Changing a minibinder against globin-like protein 26

The target was globin-like protein 26 from Caenorhabditis elegans.

Target sequence: GSSTSTPAPPPKKNKPEGRKADNQILNSYQKSIVRNAWRHMSQKGPSNCGSTITRRMMARKSTIGDILDRSTLDYHNLQIVEFLQKVMQSLDEPDKISKLCQEIGQKHAKYRRSKGMKIDYWDKLGEAITETIREYQGWKIHRESLRAATVLVSYVVDQLRFGYSRGLHVQGSRETKEDDEE

Starting binder sequence: MSKREEILAILDEIEELVKTVKLPESERKEFNEFLKAARERLKNKGDRGLDFKLYLAKSYFEYIMKFAKAQ

Here is the predicted structure of the unmutated complex.
Amino acid sequence: GSSTSTPAPPPKKNKPEGRKADNQILNSYQKSIVRNAWRHMSQKGPSNCGSTITRRMMARKSTIGDILDRSTLDYHNLQIVEFLQKVMQSLDEPDKISKLCQEIGQKHAKYRRSKGMKIDYWDKLGEAITETIREYQGWKIHRESLRAATVLVSYVVDQLRFGYSRGLHVQGSRETKEDDEE
Amino acid sequence: MSKREEILAILDEIEELVKTVKLPESERKEFNEFLKAARERLKNKGDRGLDFKLYLAKSYFEYIMKFAKAQ
Repeated sequence: GSSTSTPAPPPKKNKPEGRKADNQILNSYQKSIVRNAWRHMSQKGPSNCGSTITRRMMARKSTIGDILDRSTLDYHNLQIVEFLQKVMQSLDEPDKISKLCQEIGQKHAKYRRSKGMKIDYWDKLGEAITETIREYQGWKIHRESLRAATVLVSYVVDQLRFGYSRGLHVQGSRETKEDDEE
Repeated sequence: MSKREEILAILDEIEELVKTVKLPESERKEFNEFLKAARERLKNKGDRGLDFKLYLAKSYFEYIMKFAKAQ
């Protein structure tokens, strides 16, 4: 008698209820997938994947290109690579990722007035990062790679947007309310 | 049709495909987890970030369609 239905084991770790300090956004397997993807992306030079991400952002919303000029573009590419490196180094520490993202998002609120940066910038960043991760994972799309990237990038974009919105409210919420509504 | 409604329609289509397409159990579980998370995020955060949410929904639809077309 071997007709026993053995359920597949849960993902590598089953989190007990109430462990907010251990609220991991990725399980250990998903972290390894994302780290491996990042290693492949960064092996072609950090500015290479950054330029791809920036180019994809501009293709998705042309006004992003109006914000960036030649010297700003190179800096933007480098800042994206440095940001992603910090995220990848902190996969075991989601609170550290959140703090980093919120600080960066808040810092960018000043560009609302000075450069016309809008909140949907973060959406275009998320789309570009996700698409680039999928491309560097190669010619075959692993569902697991798409899932891991989706979970991580959704968290990152949400935290960036939250920080940006807080920054807008601090600097002049009475004068720019429409921009938050879109 | 609003962007929120467009996303929900795509999620509904994915949900139907999960029920009708032959999928390995691990893939079926992952699609169902995506659907649950996507609906919860759409419900809890209003209309912010809808462009990215639409991109993700379309990406998952294209992915499940690979299973539908292959078999």

All structures and outcomes here were computed by a predictive model, not measured.

The first variant was E6Q+R48E+K66E. Binder loop residue R48 lay against target R161, while E6 and K66 had no lasting contacts. The binder ended up with far better predicted binding and became the running best. E48 stayed against R161, and E66 hydrogen-bonded to target H142. Removing a positive charge beside an arginine plausibly helped, though the changes were not tested separately.

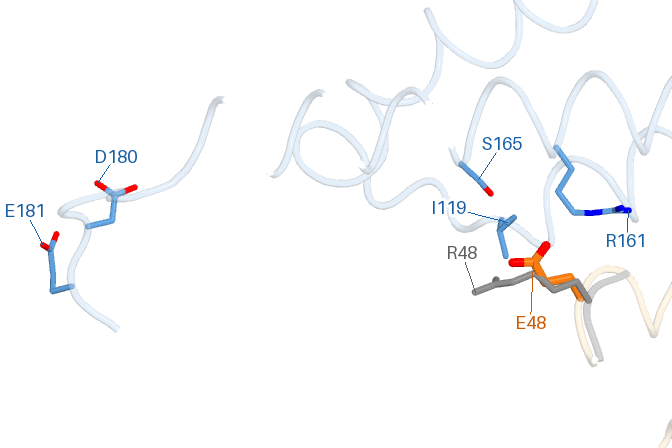
R48E near target R161, with the old side chain gray, the new one orange and target residues blue. The close-ups each come from a single predicted structure, whose polar contacts are dashed; the text counts only contacts that most of the models share.

Y55F+Y60F+E62I altered the binder's third helix, where Y55 touched target E127 and T130 and hydrogen-bonded to R134, Y60 met target L146 and T150, and E62 grazed R134. The variant was predicted to weaken binding greatly. No reliable binding arrangement emerged, so the value of the lost hydroxyls and charge remained a guess.

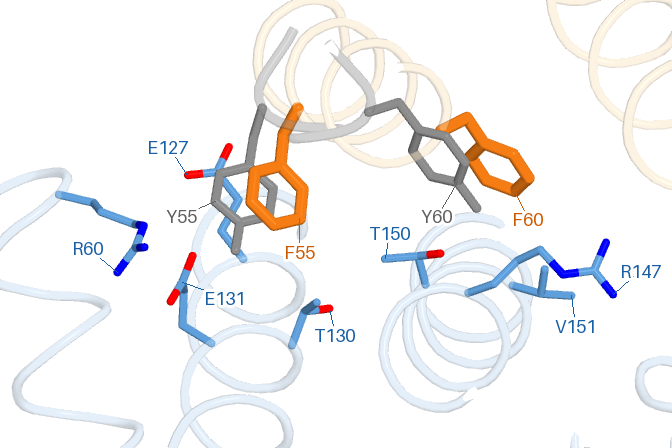
Y55F+Y60F with target E127, T130 and T150.

E30K+R41Y+F52K replaced E30 and R41, salt-bridged to target R147 and D158 respectively, and F52, nestled among target D123, G126, E127, V153 and S154. Predicted affinity sank far below the running best. The model could not place the binder with confidence. Lysine may have been a poor substitute for the closely packed ring, or been repelled by R147.

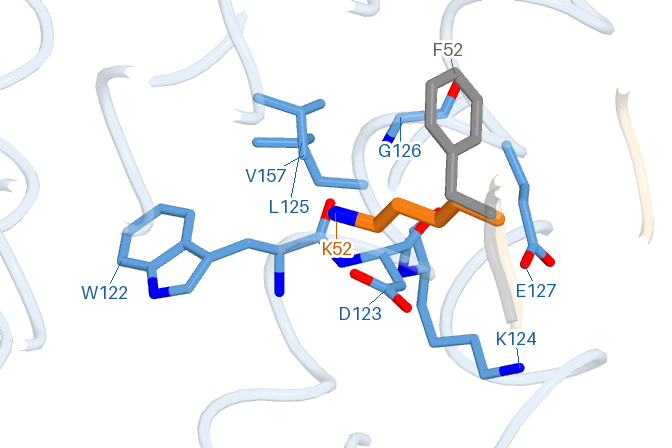
F52K near target D123, G126 and E127, with the variant overlaid on the earlier pose.

In E27D+D51K, the old E27 paired with target R147, and D51 paired with target K124 beside the acidic D120 and D123. The model expected binding to fall sharply. D27 kept its salt bridge, but K51 found no stable partner and the binder shifted. Despite the nearby acids, pairing with K124 may have been what mattered at position 51.

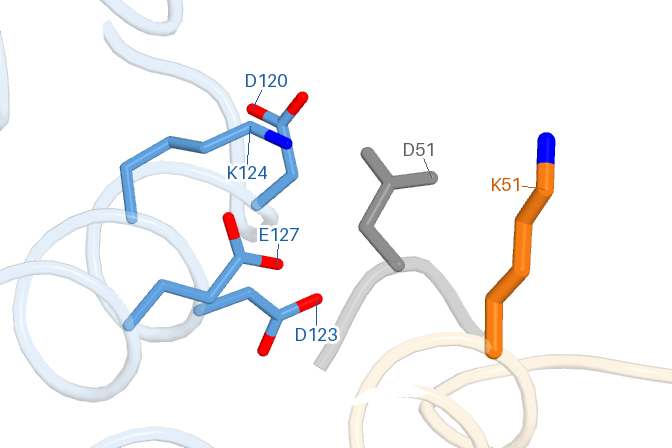
D51K with target D120, D123 and K124.

Before F31Y+S59L+F67T, binder F31 had no regular partner, S59 hydrogen-bonded to target R134 and touched L146, and F67 leaned on target R143. What the changes did, in the prediction, was boost binding, making this the running best. Y31 and T67 both hydrogen-bonded to R143, and L59 packed against R134 and L146. Arginine offers a polar tip and a hydrocarbon stem, and this combination seemed to use both.

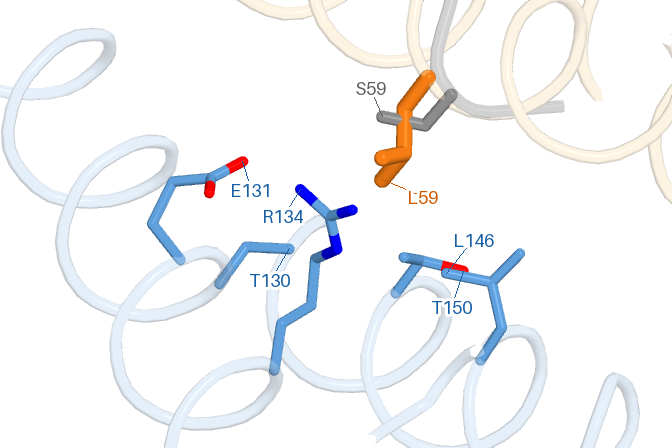
S59L with target R134 and L146.

Y60W+Y63M replaced two tyrosines, Y60 contacting target L146 and T150, and Y63 contacting target R134, R143 and L146. The pair was expected to raise affinity and was carried forward. W60 kept a hydrogen bond to T150 and lay against target R147, while M63 settled among target W139, R143, L146 and R147. A broader ring beside a flexible nonpolar chain perhaps fitted this surface more closely.

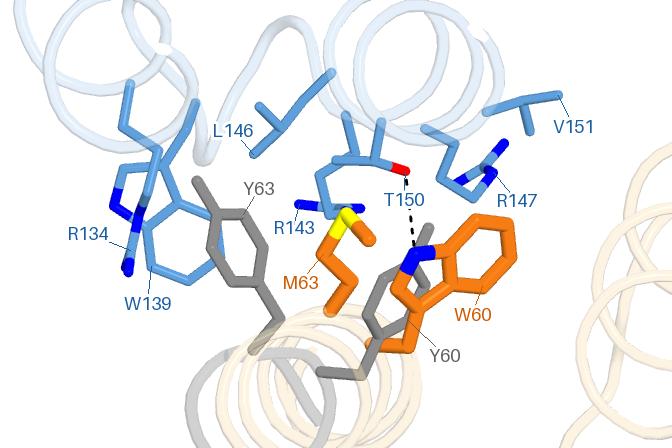
Y60W+Y63M with target W139, R143, L146, R147 and T150.

E13K+A70E+Q71N changed three binder residues with no persistent target contacts. In the model, the binder ended up binding about as well as before, and the changes were dropped. E70 formed a salt bridge with target R143. Such a pair can add little, possibly because water competes for both charges.

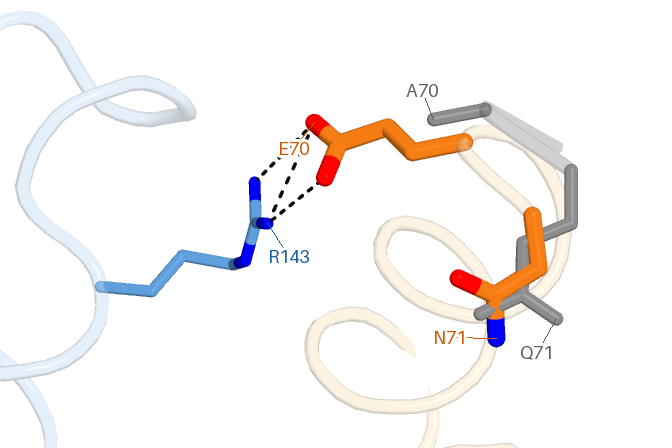
A70E+Q71N near target R143.

R41K+L50E+M63Y changed R41, paired with target D158, L50, which brushed target D123, and the newly packed M63. It was predicted to weaken binding severely. With no trustworthy complex, the cause was unclear. E50 might have repelled D123, or the restored tyrosine might have fitted poorly now that the binder carried W60.

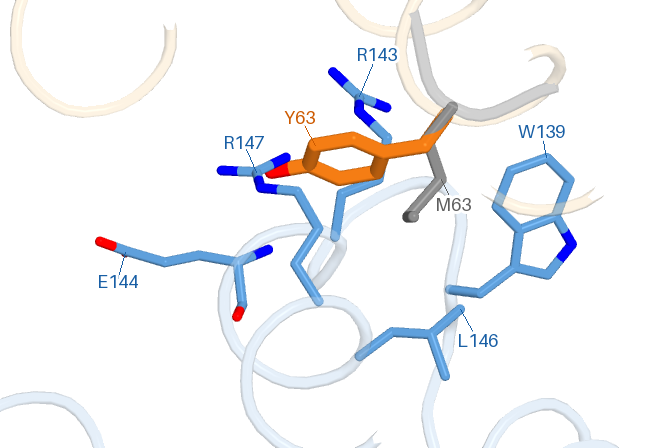
M63Y near target W139, R143 and L146, with the variant overlaid on the earlier pose.

E48R+T67F restored two starting residues, where E48 now touched target I119 and T67 hydrogen-bonded to target R143. Computed affinity dropped far below the running best. R48 paired with target D180, F67 rested on R143, and the binder shifted, losing the packing of its E62 and E66 against target W139, K140 and R143. At least one of E48 and T67 therefore seemed to help seat the binder.

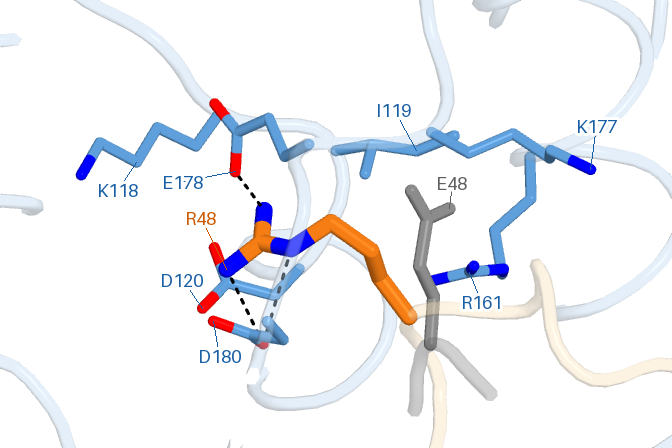
E48R with target I119, R161, K177 and D180.

Before E30I+L59E+E66K, binder E30 paired with target R147, L59 lay against target R134 and L146, and E66 against target K140 and R143. The model expected a steep fall in binding. E59 gained a salt bridge to R134, but binder E62 lost its own, and I30 and K66 only skimmed the target. The new pair probably could not repay the lost contacts and a lysine facing a positive patch.

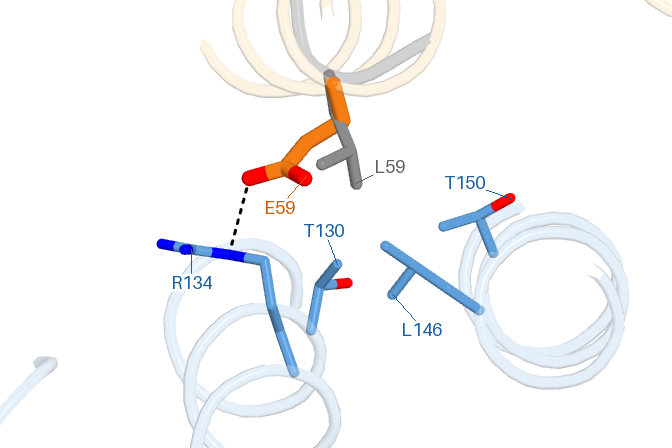
L59E with target R134 and L146.

R41S+G49I+L59A changed R41, still paired with target D158, G49, just touching target D123 and R161, and L59, against target R134 and L146. Their net effect was to leave predicted binding about as it was, so the running best stood. S41 lost the bridge and A59 scarcely reached R134, but I49 packed against target I119, D123 and R161. Gains in the loop may have offset the losses.

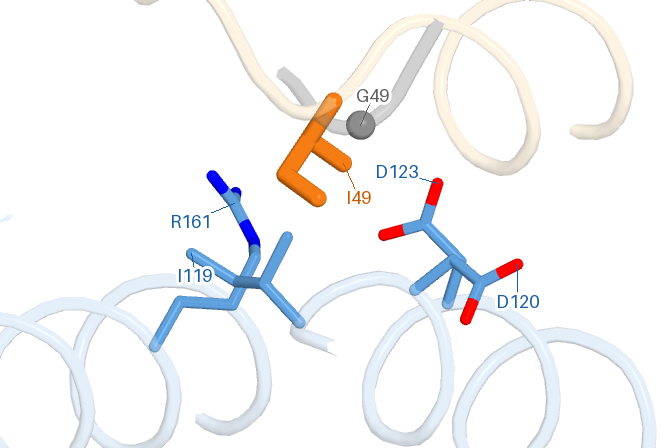
G49I with target I119, D123 and R161.

A38V+K43E altered two residues in the binder's second helix, neither in regular contact with the target. It was expected to leave affinity roughly intact and was not kept. The new side chains also stayed off the interface, which likely explained the result.

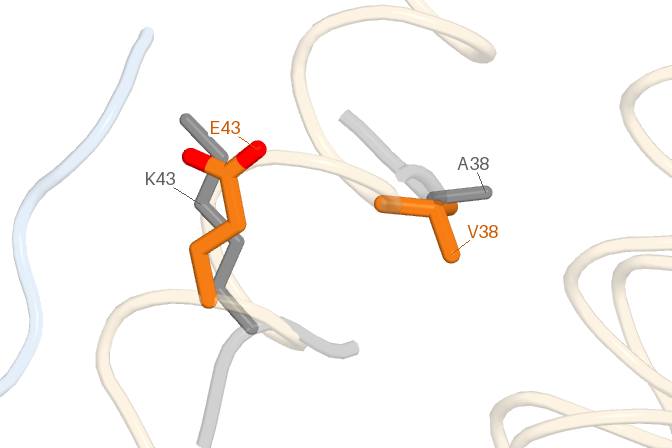
A38V+K43E, with no target residue near enough to draw.

G49Y+F52K+E62M replaced G49, close to target D123 and R161, F52, in its site around target G126, and E62, against target R134 and W139. The binder ended up with much worse predicted binding. It had no dependable placement, as with the earlier F52K variant. That cast suspicion on losing the ring, although neither variant isolated it.

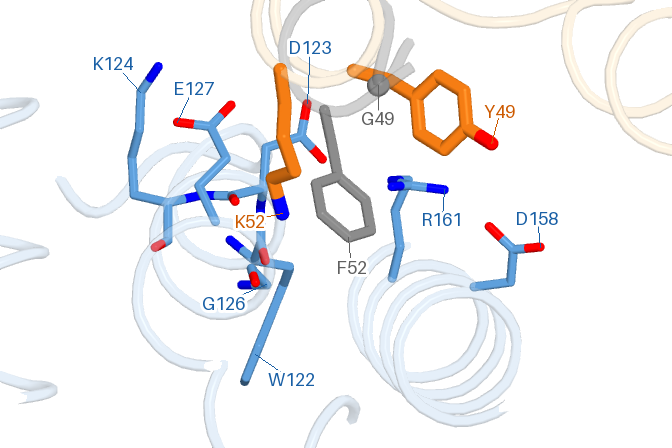
G49Y+F52K near target D123, G126 and R161, with the variant overlaid on the earlier pose.

R41I+E66D replaced the arginine paired with target D158 and shortened the acid lying against target K140 and R143. Binding was predicted to be essentially unchanged, and the running best stayed. The binder shifted, D66 formed a salt bridge with R143, and I41 hardly reached D158. Binder K53 took over that pairing, which may have made R41 dispensable.

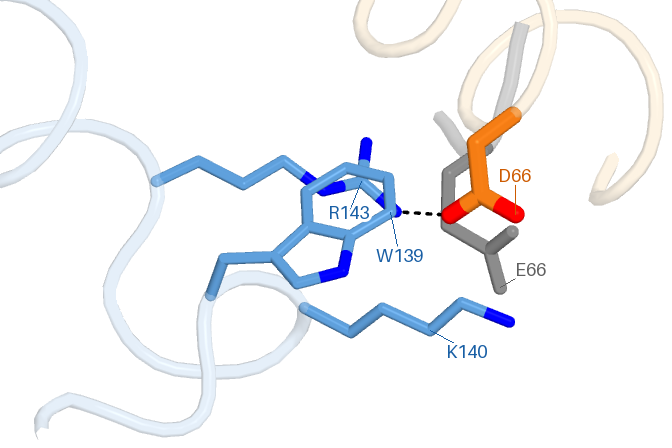
E66D with target W139, K140 and R143.

In E27K+F52G+W60Y, the old E27 paired with target R147, F52 packed around target G126, and W60 met target R147 and T150. Modelled affinity fell far below the running best. No convincing complex formed. Glycine would leave the F52 site empty and lysine could repel R147, so either was a plausible cause, as was the smaller ring at 60.

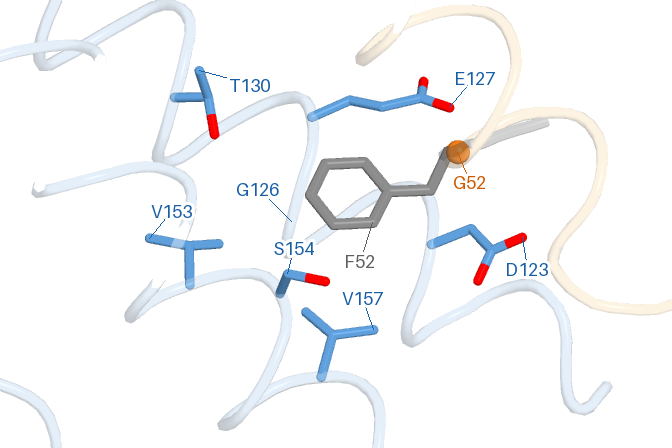
F52G near target G126, V153 and V157, with the variant overlaid on the earlier pose.

I10T+R41Y+A70E changed I10 and A70, which had no lasting target contacts, and R41, the partner of target D158. The model expected binding to rise, and this became the running best. Y41 hydrogen-bonded to target R161, E70 paired with target R143, and binder K53 engaged target S154 and D158. Since E70 had appeared earlier without a net gain, the rearrangement around Y41 was a tempting but unproven explanation. R41Y had also been in a poor variant with E30K+F52K, a reminder not to judge a change by its companions.

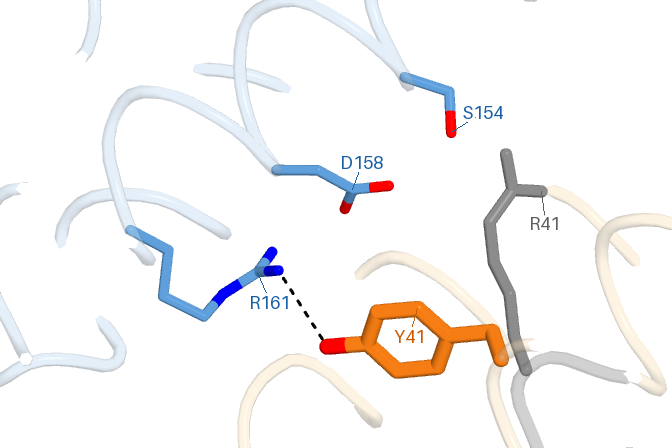
R41Y with target S154, D158 and R161.

Before E48V+F52M+E66M, binder E48 touched target I119, F52 contacted target D123, G126, E127, V153 and V157, and E66 met target K140 and R143. What these changes did was greatly reduce predicted binding. The binder docked differently, with M52 reaching only D123 and V157, V48 grazing target R161, and M66 disengaged. Nonpolar character alone was perhaps not enough at 52, though two acids were lost as well.

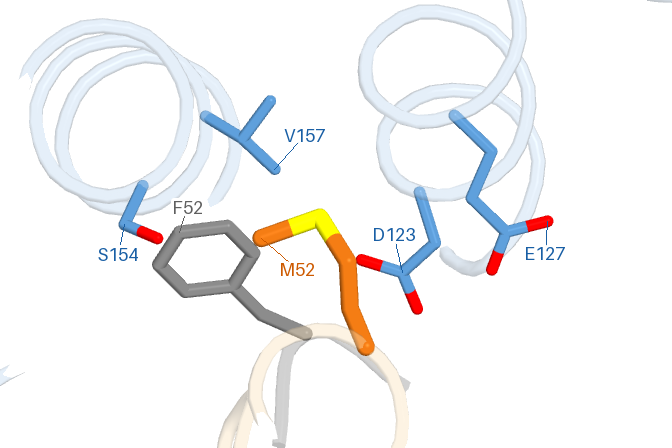
F52M near target D123 and V157, with the old binder overlaid on the new pose.

E33K+K53M+Y55A replaced E33, paired with target K20, K53, bonded to target S154 and D158, and Y55, against target E127, T130 and E131. It was expected to lower affinity drastically. The binder's position was uncertain, but reversing one charge, removing another and deleting a ring probably cost several interactions at once.

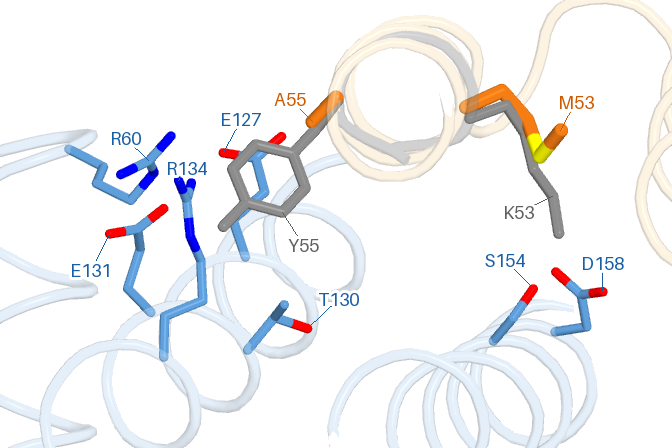
K53M+Y55A near target E127, T130, E131, S154 and D158, with the variant overlaid on the earlier pose.

The best design overall carried E6Q+I10T+F31Y+R41Y+R48E+S59L+Y60W+Y63M+K66E+F67T+A70E. Its interface was confidently modelled, and it was predicted to bind far better than the start.

Final sequence: MSKREQILATLDEIEELVKTVKLPESERKEYNEFLKAAREYLKNKGDEGLDFKLYLAKLWFEMIMETAKEQ

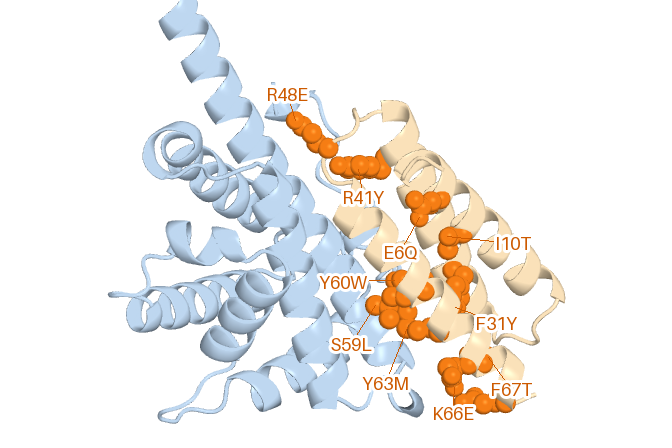
The final complex, with the target pale blue, the binder pale orange and changed side chains as orange spheres.

For this target, the predictions favored a row of aromatic and nonpolar side chains along the binder's third helix. F52 sat against target G126, V153 and V157, Y55 against target E127, T130 and E131, and L59, W60 and M63 around target L146 and R147. Polar groups flanked that row. Acids at binder positions 27, 30, 62, 66 and 70, with a hydroxyl at 67, faced the target's positive R134, K140, R143 and R147. At the other end, near the binder's E48, its D51 met target K124, K53 met target D158, and Y41 met target R161.

The predictions disfavored variants that lost the ring at binder position 52 or the tyrosine at 55, charged position 59, or put positive residues at 27, 30, 33, 48, 51 or 66. Position 41 accepted several kinds of side chain. Because changes always came in groups, each preference remained an inference, with keeping F52 the most often supported.